# Side-chain changes in an antibody Fv directed at a DUF7352 domain

The target, a DUF7352 domain-containing protein from Oceanospirillaceae, presents a chemically mixed site. Hydrophobic side chains lie among acidic and basic ones, spread over strands and loops. A binder must cover the nonpolar patches while finding partners for the polar groups it takes out of water. The structures and binding effects described here are all computed by a predictive model, and none has been measured.

Target sequence: MKAIHKYRLEASESLSILHLRQGFRIVRFEYLVAERGLFLWVEEPLRADIPQVEVAFKVALTGKPVAMHYEYRDTALDPFGGEGYHLYQVKEKAAYQALQPAA

Starting antibody Fv: VH: DVKLVESGGGLVKLGGSLKLSCAASGFTFYIYDLSWVRQTPEKRLELVAVIKAEDGKTYYPDTVKGRFTISRDNAQNTLYLQMSSLKSEDTALYYCARVYHNIIWFLDYWGQGTTLTVSS VL: DVVMTQTPLSLPVSLGDQASISCRSSQSLLSSNGIQVLHWYLQKPGQSPKLLIYKASERFSGVPDRFSGSGSGTDFTLKISRVEAEDLGVYFCSQSLGNTITFGGGTKLEIK

Predicted complex (target, then binder):
């Protein structure tokens, strides 16, 4: 069994730290006008024996720097101002380096 | 269950050096900024160092800048404090503490501390 | 450097009393994002400090609702509506403006 859950994220440079079941999948990232905020939809396993892990996200405005090893996931557009909110998943630097071609 | 366990404290002569360790478990280590805070014999709390998770940038108060170095090993889930040129005023109980918020620093979990005594 | 001043230094109470602890800063703790960067910790006897209140008024997980924080700018207050034996210890405020942390000198809550 699995389900899609909805999480509110911080719109600023502040990290959003979620507790998600291993095997989760990001489905959608959007600005919701009615709720005046940024939201993330995540598909998760419902099995109680699947552990939860901490997963951190950083939302960056267009042109703002993020670490090279953070993984881009999606962009949500502000429907009023044209601002772009870019979603990055915090990743361990060692995992990023392991994926780079050997020099 | 978040757990932080400091070690490496002891008795050190003036001008000496010592390296503290903090073993972390129960949370995803590489997400969080981390810090050292000390409590003096007078029971005052003082920030000693912070290390950022994202870029590894370090911050120190003037009282220890140039003498202390904070570092982290994300593969071993361990935080370190290398101390040198030790002074009598460095005598304290040293805590490892997790920094919850990457921008607004508040210390949500603390270890039990390890004692440094600097003797003449 | 932001100086944090706590009053009183010692606060004797009877169990069930209300307690009020003051913390003042040498400059405003209102960040550019509109957040009061003032936090409260409790150190019970023989223990390390534990977070109680962050951002002036937000209770940390597991903190009973008899604890409340208020204030803005340079003046902040921690209140305990009905003191219990487990609330005894030393209370510290701290500020976290601009890549710094400084702590107040502490207020000891003790039995009268």
């Amino acid at each position: 069994m699995k389900a899609i859950h909805k999480y509110r994220l911080e719109a600023s440079e502040s990290l959003s730290i979620l507790h998600l079941r291993q095997g989760f999948r990001i489905v959608r990232f959007e600005y919701l006008v009615a709720e005046r905020g940024l939201f993330l939809w995540v598909e998760e396993p419902l099995r109680a024996d699947i552990p939860q892990v901490e997963v951190a996200f950083k939302v960056a405005l267009t042109g703002k720097p993020v670490a090279m090893h953070y993984e881009y996931r999606d962009t949500a557009l502000d429907p009023f101002g044209g601002e772009g909110y870019h979603l990055y998943q915090v990743k361990e630097k060692a995992a990023y380096q392991a994926l780079q071609p050997a020099a | 269950d978040v757990k932080l366990v400091e070690s490496g404290g002891g008795l050190v002569k003036l001008g000496g050096s010592l390296k503290l360790s903090c073993a972390a478990s129960g949370f995803t280590f590489y997400i969080y900024d981390l810090s050292w805070v000390r409590q003096t014999p007078e029971k005052r709390l003082e920030l000693v160092a912070v290390i950022k998770a994202e870029d590894g940038k370090t911050y120190y108060p003037d009282t220890v800048k140039g003498r202390f170095t904070i570092s982290r090993d994300n593969a071993q889930n361990t935080l370190y404090l290398q101390m040198s040129s030790l002074k009598s005023e460095d005598t304290a109980l040293y805590y490892c503490a997790r920094v919850y918020h990457n921008i607004i620093w508040f210390l949500d979990y603390w270890g039990q501390g390890t004692t440094l005594t600097v003797s003449s | 450097d932001v100086v944090m001043t706590q009053t009183p230094l010692s606060l004797p109470v009877s169990l069930g009393d209300q307690a009020s602890i003051s913390c003042r800063s040498s400059q405003s703790l209102l960040s550019s994002n509109g957040i009061q960067v003032l936090h409260w910790y409790l150190q019970k006897p023989g223990q390390s400090p534990k977070l109680l209140i962050y951002k002036a008024s937000e209770r940390f997980s597991g903190v009973p609702d008899r604890f409340s924080g208020s204030g803005s700018g340079t003046d902040f207050t921690l209140k305990i509506s009905r003191v219990e034996a487990e609330d005894l210890g030393v209370y510290f405020c701290s500020q976290s403006l601009g890549n710094t942390i400084t702590f107040g000198g502490g207020t000891k809550l003790e039995i009268k």

Numbering is sequential along each chain. The prefixes H: and L: mark the binder's heavy and light chains, and unprefixed residues belong to the target. Each variant is made from, and compared with, the parent, meaning the best design so far.

In the starting model, CDR-H1 lies against Ile17, Glu54, Ala56 and the Val90–Glu92 loop. CDR-H2 reaches Lys58, Ala67 and Tyr70, while CDR-H3 meets Glu13–Leu15.

## H:Tyr32Asn

H:Tyr32Asn is expected to be a much weaker binder. The CDR-H1 tyrosine packs against Ile17 and Glu54 and hydrogen-bonds to the latter, whereas the asparagine variant cannot be placed reliably on the target. Asparagine can also donate a hydrogen bond, but it probably lacks the reach and ring surface to serve both neighbors.

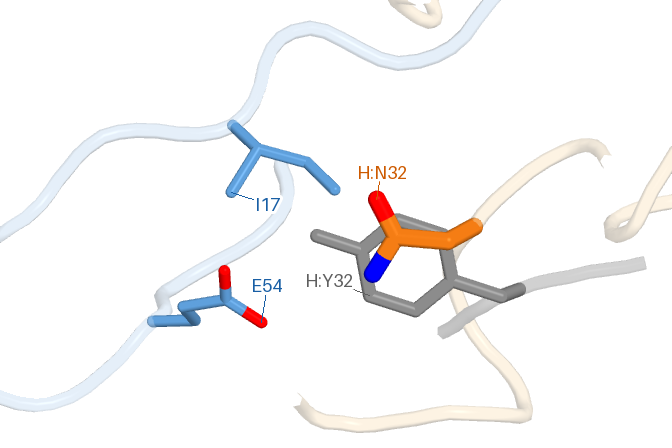
H:Tyr32Asn beside Ile17 and Glu54, with the old side chain in gray, the new one in orange and target residues in blue. Only one of the repeated predictions is pictured each time, with dashes for its possible hydrogen bonds; only those that persist from model to model count as bonds in the text.

## H:Ile103Asn

With H:Ile103Asn, predicted binding is reduced. The CDR-H3 isoleucine rests against Glu13 and Ser14, and asparagine exchanges this packing for a backbone hydrogen bond to Ser14. Although H:His101 gains contact with Leu15, H:Asn102 loses its hold on both Glu13 and Leu15. The cost may therefore lie in disturbing the surrounding loop.

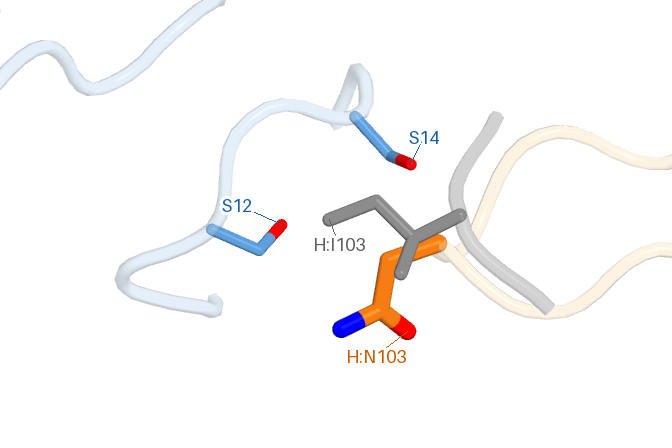
H:Ile103Asn near Ser12 and Ser14, with the old binder superposed on the new pose.

## H:Phe27Leu + H:Glu54Asp + H:Tyr100Trp

H:Phe27Leu + H:Glu54Asp + H:Tyr100Trp underperforms in silico. Positions H:27 and H:100 only graze the target, before and after. In CDR-H2, H:Glu54 forms a salt bridge with Lys58, bonds to the Ala67 backbone and packs against Ala67 and Tyr70; the shorter aspartate retains only marginal contacts. H:Asn102 also loses its Glu13 bond and Leu15 packing. Insufficient reach in this pose is a plausible cause, but the three changes cannot be separated.

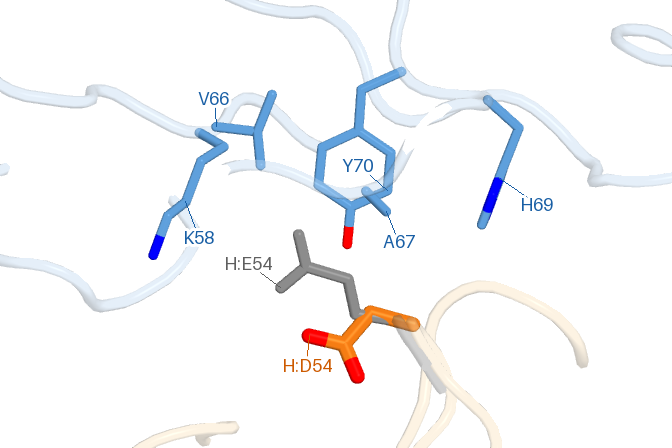
H:Glu54Asp near Lys58, Ala67, His69 and Tyr70.

## H:Tyr30Leu

H:Tyr30Leu is computed to be strongly unfavorable. The CDR-H1 tyrosine lies against Val90, Lys91 and Glu92, and with leucine the model finds no dependable binding mode. Hydrophobicity alone appears insufficient. A flat ring may suit this loop because it can cover both the valine and the aliphatic portions of its charged neighbors.

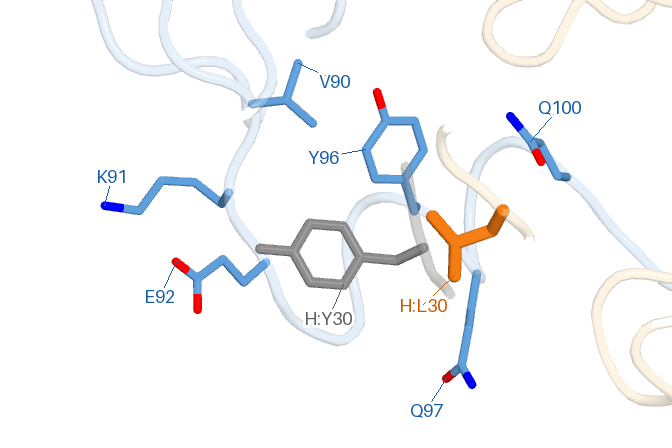
H:Tyr30Leu beside Val90, Lys91 and Glu92.

## H:Tyr100Ala

With H:Tyr100Ala, predicted binding is improved. The CDR-H3 tyrosine only brushes Ile17, alanine makes no persistent contact, and H:Ile103 loses its packing against Glu13. These contacts do not explain the gain, though they suggest that the ring contributes little in this pose. This variant becomes the parent.

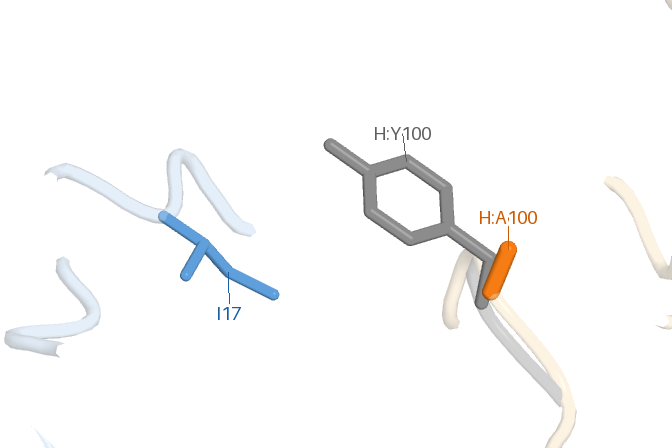
H:Tyr100Ala near Ile17.

## H:Tyr30Ile + H:Ile31Leu + H:Asn102Leu

H:Tyr30Ile + H:Ile31Leu + H:Asn102Leu is far less likely to bind, by the model, and yields no reliable pose. Besides removing the H:30 ring, it reshapes the side chain that fits against Ile17, Glu54 and Ala56. It also removes the H:102 amide, a hydrogen-bond partner for the Glu13 and Leu15 backbone. Loss of the ring could suffice, given the leucine result at H:30, so the other changes cannot be judged.

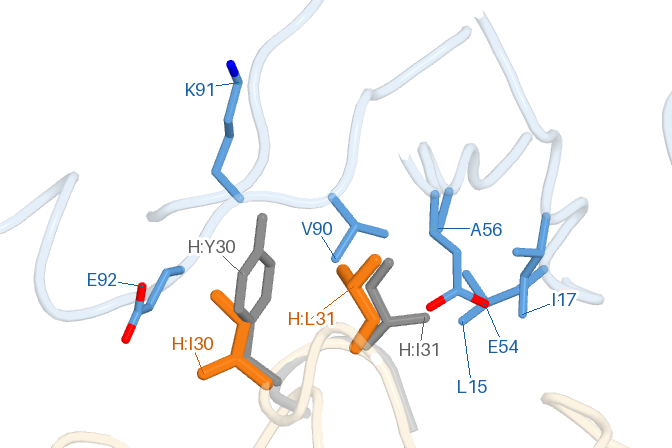
H:Ile31Leu and H:Tyr30Ile near Ile17, Glu54, Ala56 and Val90–Glu92, with the variant superposed on the parent's pose.

## H:Lys52Leu + H:Asn102Tyr

Predicted binding is sharply reduced for H:Lys52Leu + H:Asn102Tyr, whose placement becomes uncertain. In the parent, H:Lys52 of CDR-H2 has no lasting target contact, while H:Asn102 packs against Ser14 and Leu15 and bonds to the nearby backbone. A bulky ring may fit poorly where a small amide approaches the main chain, although neither change is isolated here.

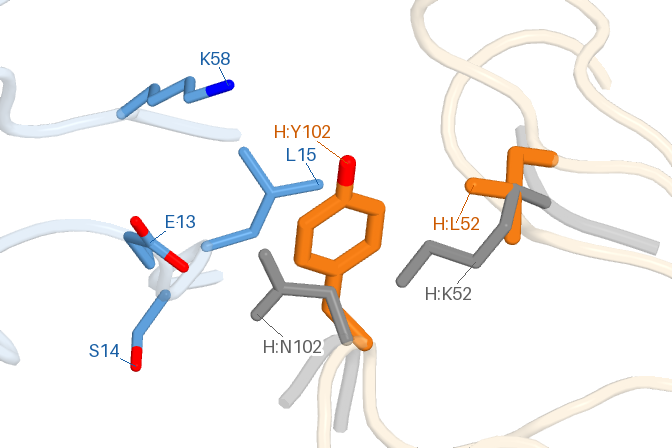
H:Asn102Tyr and H:Lys52Leu near Glu13, Ser14, Leu15 and Lys58.

## H:Glu54Phe + H:His101Thr + H:Ile103Ser

H:Glu54Phe + H:His101Thr + H:Ile103Ser leaves predicted binding essentially unchanged. Phenylalanine gives up the Lys58 salt bridge and Ala67 bond, but packs against Leu15, Lys58, Val66 and Tyr70. The two smaller CDR-H3 residues largely withdraw from Ser14, and H:Asn102 loses its Glu13 bond.

The binder also shifts, gaining hydrogen bonds from H:Tyr30 to the Glu92 backbone and from H:Lys52 to Ser14, plus a salt bridge between H:Arg98 and the target's Glu54. Gains and losses seem to cancel, and the parent is retained.

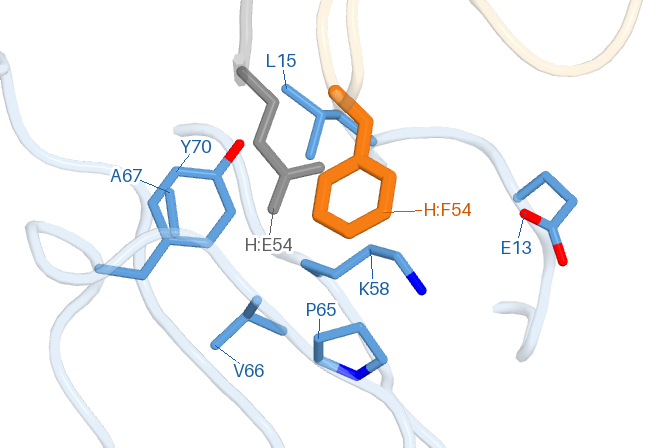
H:Glu54Phe among Leu15, Lys58, Val66, Ala67 and Tyr70.

## H:Thr28Ser + H:Lys52Leu + H:Ala100Phe

H:Thr28Ser + H:Lys52Leu + H:Ala100Phe is expected to be a stronger binder. In CDR-H1, serine keeps the threonine's backbone and side-chain hydrogen bonds to Glu54, with less packing. Two previously unengaged positions now make contact: H:Leu52 with Glu13, and H:Phe100 with Ile17 and His19.

The pose shifts, so that H:Asp33 bonds to Ser14, H:Lys57 meets Glu13, and H:Glu54 leaves Ala67 for Leu15. H:Asn102 loses its Glu13 bond. The new arrangement may give a ring at H:100 the surface that the original tyrosine lacked, but credit belongs to the set. All three changes pass into the new parent.

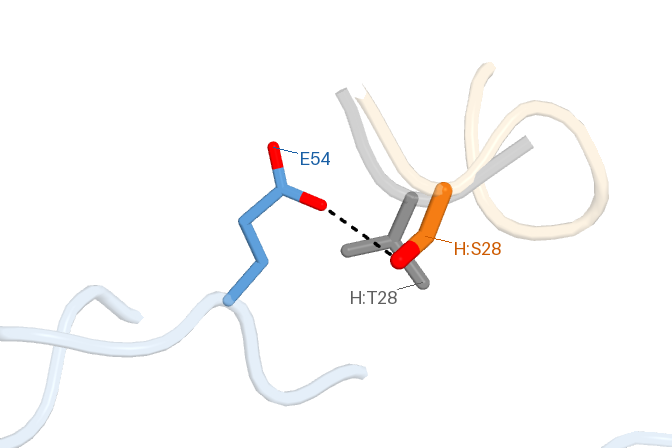
H:Thr28Ser beside the target's Glu54.

## L:Asn99Pro

L:Asn99Pro performs about as well as the parent in silico. Both asparagine and proline at this CDR-L3 position merely skirt Glu13, and H:Lys57 loses its packing there. So peripheral a position seems to tolerate even a backbone-restricting residue. The change is not kept.

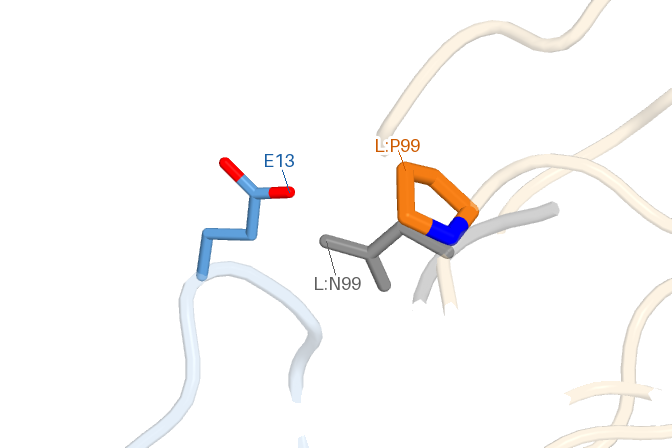
L:Asn99Pro near Glu13.

## H:Leu52Ile + H:Arg98Ser + L:Asn33Asp

H:Leu52Ile + H:Arg98Ser + L:Asn33Asp is computed to be highly unfavorable, with no trustworthy pose. In the parent, H:Leu52 packs against Glu13, H:Arg98 of CDR-H3 forms a salt bridge with Glu54, and L:Asn33 of CDR-L1 hydrogen-bonds to Arg8 and Glu10. Serine cannot supply the salt bridge, and aspartate could repel Glu10 even while attracting Arg8. Either effect might contribute, as might the altered branching at H:52.

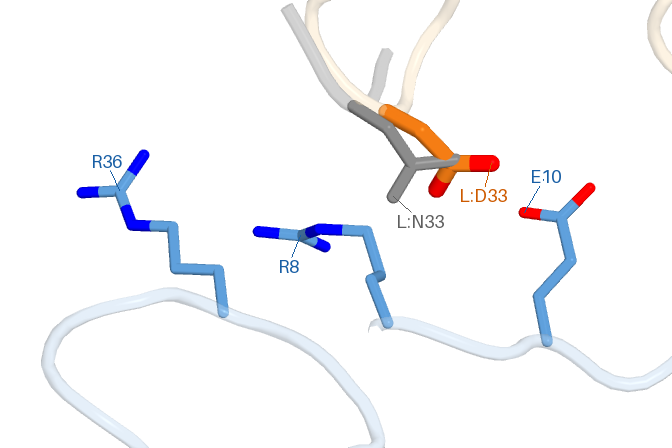
L:Asn33Asp near Arg8, Glu10 and Arg36, with the variant superposed on the parent's pose.

## H:Arg98Asn

H:Arg98Asn is expected to bind much more weakly. The salt bridge to Glu54 disappears, and asparagine finds no stable partner on the target. As the binder shifts, H:Lys57 loses Glu13 and H:Asn102 loses a bond to the Arg8 backbone. This single change suggests that a long, positive side chain helps anchor the pose, and it could account for the preceding result too.

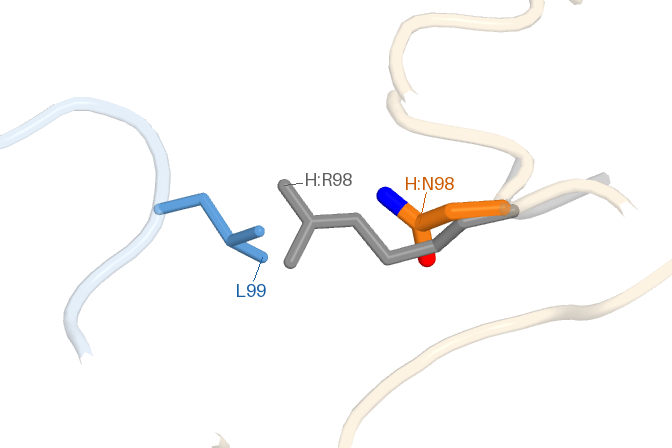
H:Arg98Asn and the target's Leu99, with the old binder superposed on the new pose.

## H:Tyr30Asn + H:Glu54Ser + L:Asn33Leu

By the model, H:Tyr30Asn + H:Glu54Ser + L:Asn33Leu is much less likely to bind, and no well-defined complex emerges. The changes remove the ring against Val90–Glu92, the carboxylate paired with Lys58, and the amide bonded to Arg8 and Glu10. Three separate patches are affected at once, so their contributions are unresolved.

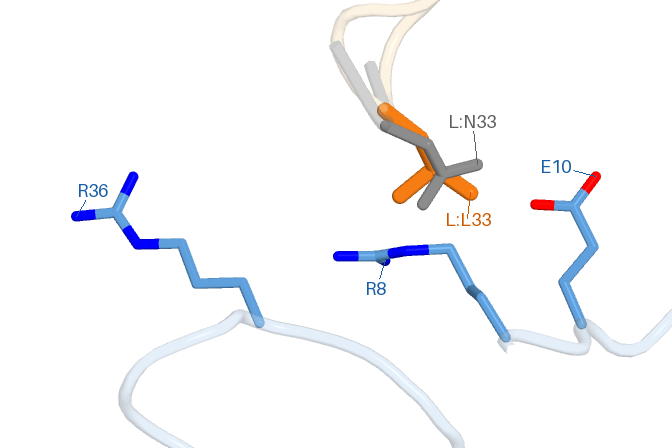
L:Asn33Leu near Arg8, Glu10 and Arg36, with the variant superposed on the parent's pose.

## H:Phe100Tyr + L:Asn33Thr

Predicted binding is about the same with H:Phe100Tyr + L:Asn33Thr. Tyrosine preserves the packing against Ile17 and His19 and adds a hydrogen bond to the Ile17 backbone. Threonine still touches Arg8 but loses the bonds to Arg8 and Glu10. The effects may offset each other, or both may be small. The parent stands.

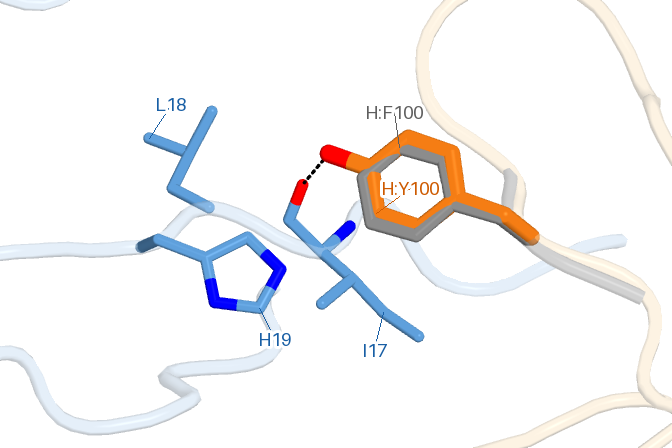
H:Phe100Tyr beside Ile17, Leu18 and His19.

## H:Tyr30Ala + H:Phe100Tyr + L:Asn99Met

H:Tyr30Ala + H:Phe100Tyr + L:Asn99Met is expected to be a weaker binder. Alanine loses contact with Val90–Glu92. H:Tyr100 bonds to and packs against Ile17 but no longer covers His19, methionine remains peripheral, and H:Asn102 gains a bond to Ser16. The missing H:30 ring is the likeliest cause, although the contacts do not show why the penalty is milder than with leucine.

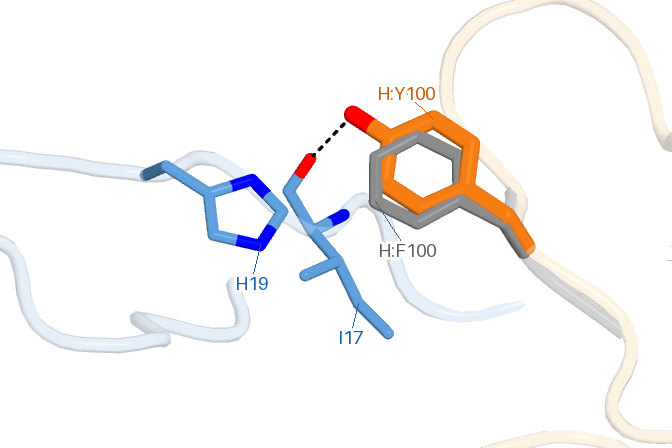
H:Phe100Tyr near Ile17 and His19.

## H:Tyr30Arg

H:Tyr30Arg underperforms by a wide margin in silico. Arginine forms a salt bridge with Glu92, and H:Glu54 gains a hydrogen bond to Tyr70, but the packing across Val90–Glu92 is lost. An exposed ion pair competes with water and is probably a poor substitute for the broad contact of a ring.

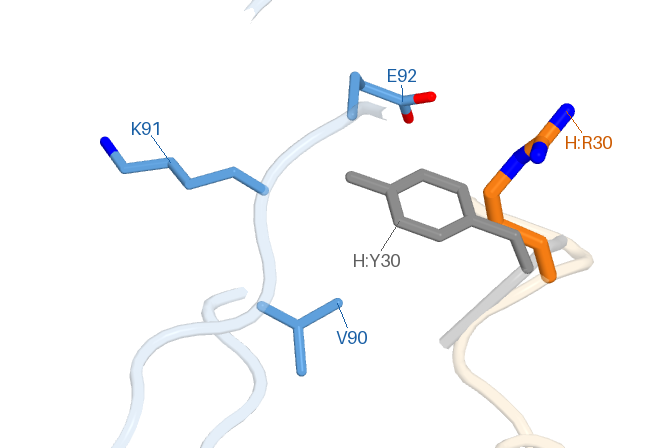
H:Tyr30Arg beside Val90, Lys91 and Glu92.

## H:Glu54Asp + H:Trp105Ser

H:Glu54Asp + H:Trp105Ser outperforms the parent in silico. Aspartate keeps the Lys58 salt bridge and the packing against Leu15, Lys58 and Tyr70, and adds a hydrogen bond to Tyr70. In CDR-H3, serine gives up the tryptophan's bond to Ser14. At Glu13, H:Tyr59 packing replaces that of H:Lys57, while H:His101 loses a bond to the Leu15 backbone.

The same aspartate loses Lys58 in the earlier variant, so the shifted pose may be what brings a shorter acid within reach. Removing the tryptophan could also matter, as neither change is tested alone. Both are carried forward.

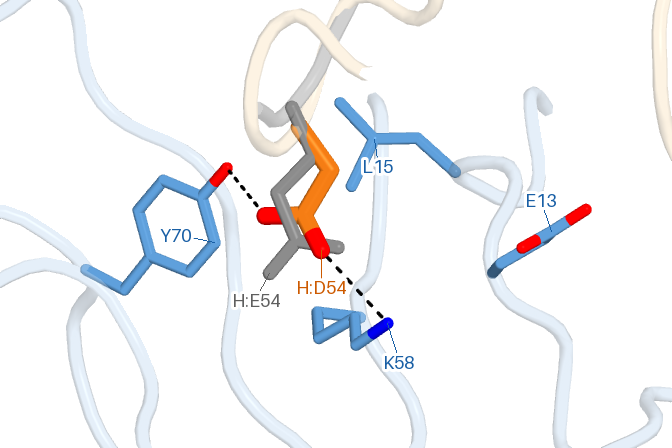
H:Glu54Asp near Glu13, Leu15, Lys58 and Tyr70.

## The resulting design and the requirements of the site

The best design carries H:Thr28Ser + H:Lys52Leu + H:Glu54Asp + H:Tyr100Phe + H:Trp105Ser. It is expected to be a much stronger binder than the starting Fv, and its interface is modelled with confidence.

Final sequence: VH: DVKLVESGGGLVKLGGSLKLSCAASGFSFYIYDLSWVRQTPEKRLELVAVILADDGKTYYPDTVKGRFTISRDNAQNTLYLQMSSLKSEDTALYYCARVFHNIISFLDYWGQGTTLTVSS VL: DVVMTQTPLSLPVSLGDQASISCRSSQSLLSSNGIQVLHWYLQKPGQSPKLLIYKASERFSGVPDRFSGSGSGTDFTLKISRVEAEDLGVYFCSQSLGNTITFGGGTKLEIK

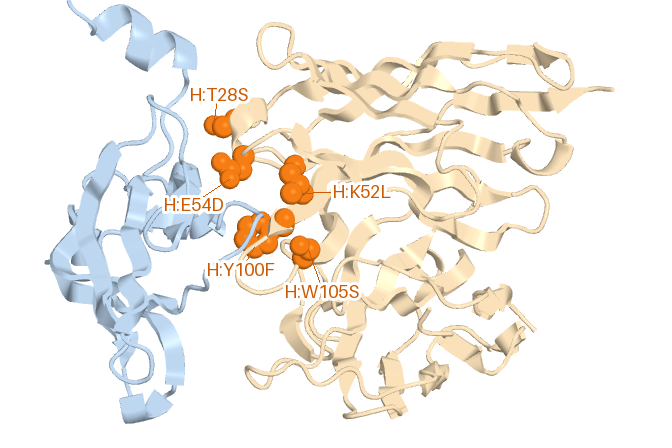
The final complex, with the target in pale blue, the binder in pale orange and side chains that differ from the start as orange spheres.

The predictions most clearly favor tyrosine at H:30 against Val90–Glu92, tyrosine at H:32 against Ile17 and Glu54, and arginine at H:98. That arginine pairs with Glu54 in intermediate models, though the bridge is not evident in the final one. A small hydroxyl residue at H:28 and isoleucine at H:31 complete the contacts around Glu54.

Evidence from combined changes favors an aromatic ring at H:100 that reaches Ile17 and His19, leucine at H:52 against Glu13, and an acid at H:54 whose length suits the distance to Lys58 and Tyr70. Phenylalanine at H:54 and serine at H:105 are also accommodated in combination.

Along Arg8–Ile17, the final model relies largely on polar partners. H:Asp33 bonds to Ser14, H:Lys57 and H:Tyr59 to Glu13, H:His101 to Ser12 and the Ile17 backbone, H:Asn102 to the Arg8 backbone, and L:Asn33 to Glu10. H:Ile103 adds nonpolar packing against Arg8–Glu10.

The predictions disfavor replacing either CDR-H1 tyrosine with the non-aromatic residues tried, neutralizing H:Arg98, and placing asparagine at H:103. Larger hydrophobic residues at H:102 are also suspect, though never tested alone. Across this site, an added hydrogen bond or salt bridge is not predicted to guarantee a gain, particularly when it costs well-fitted packing.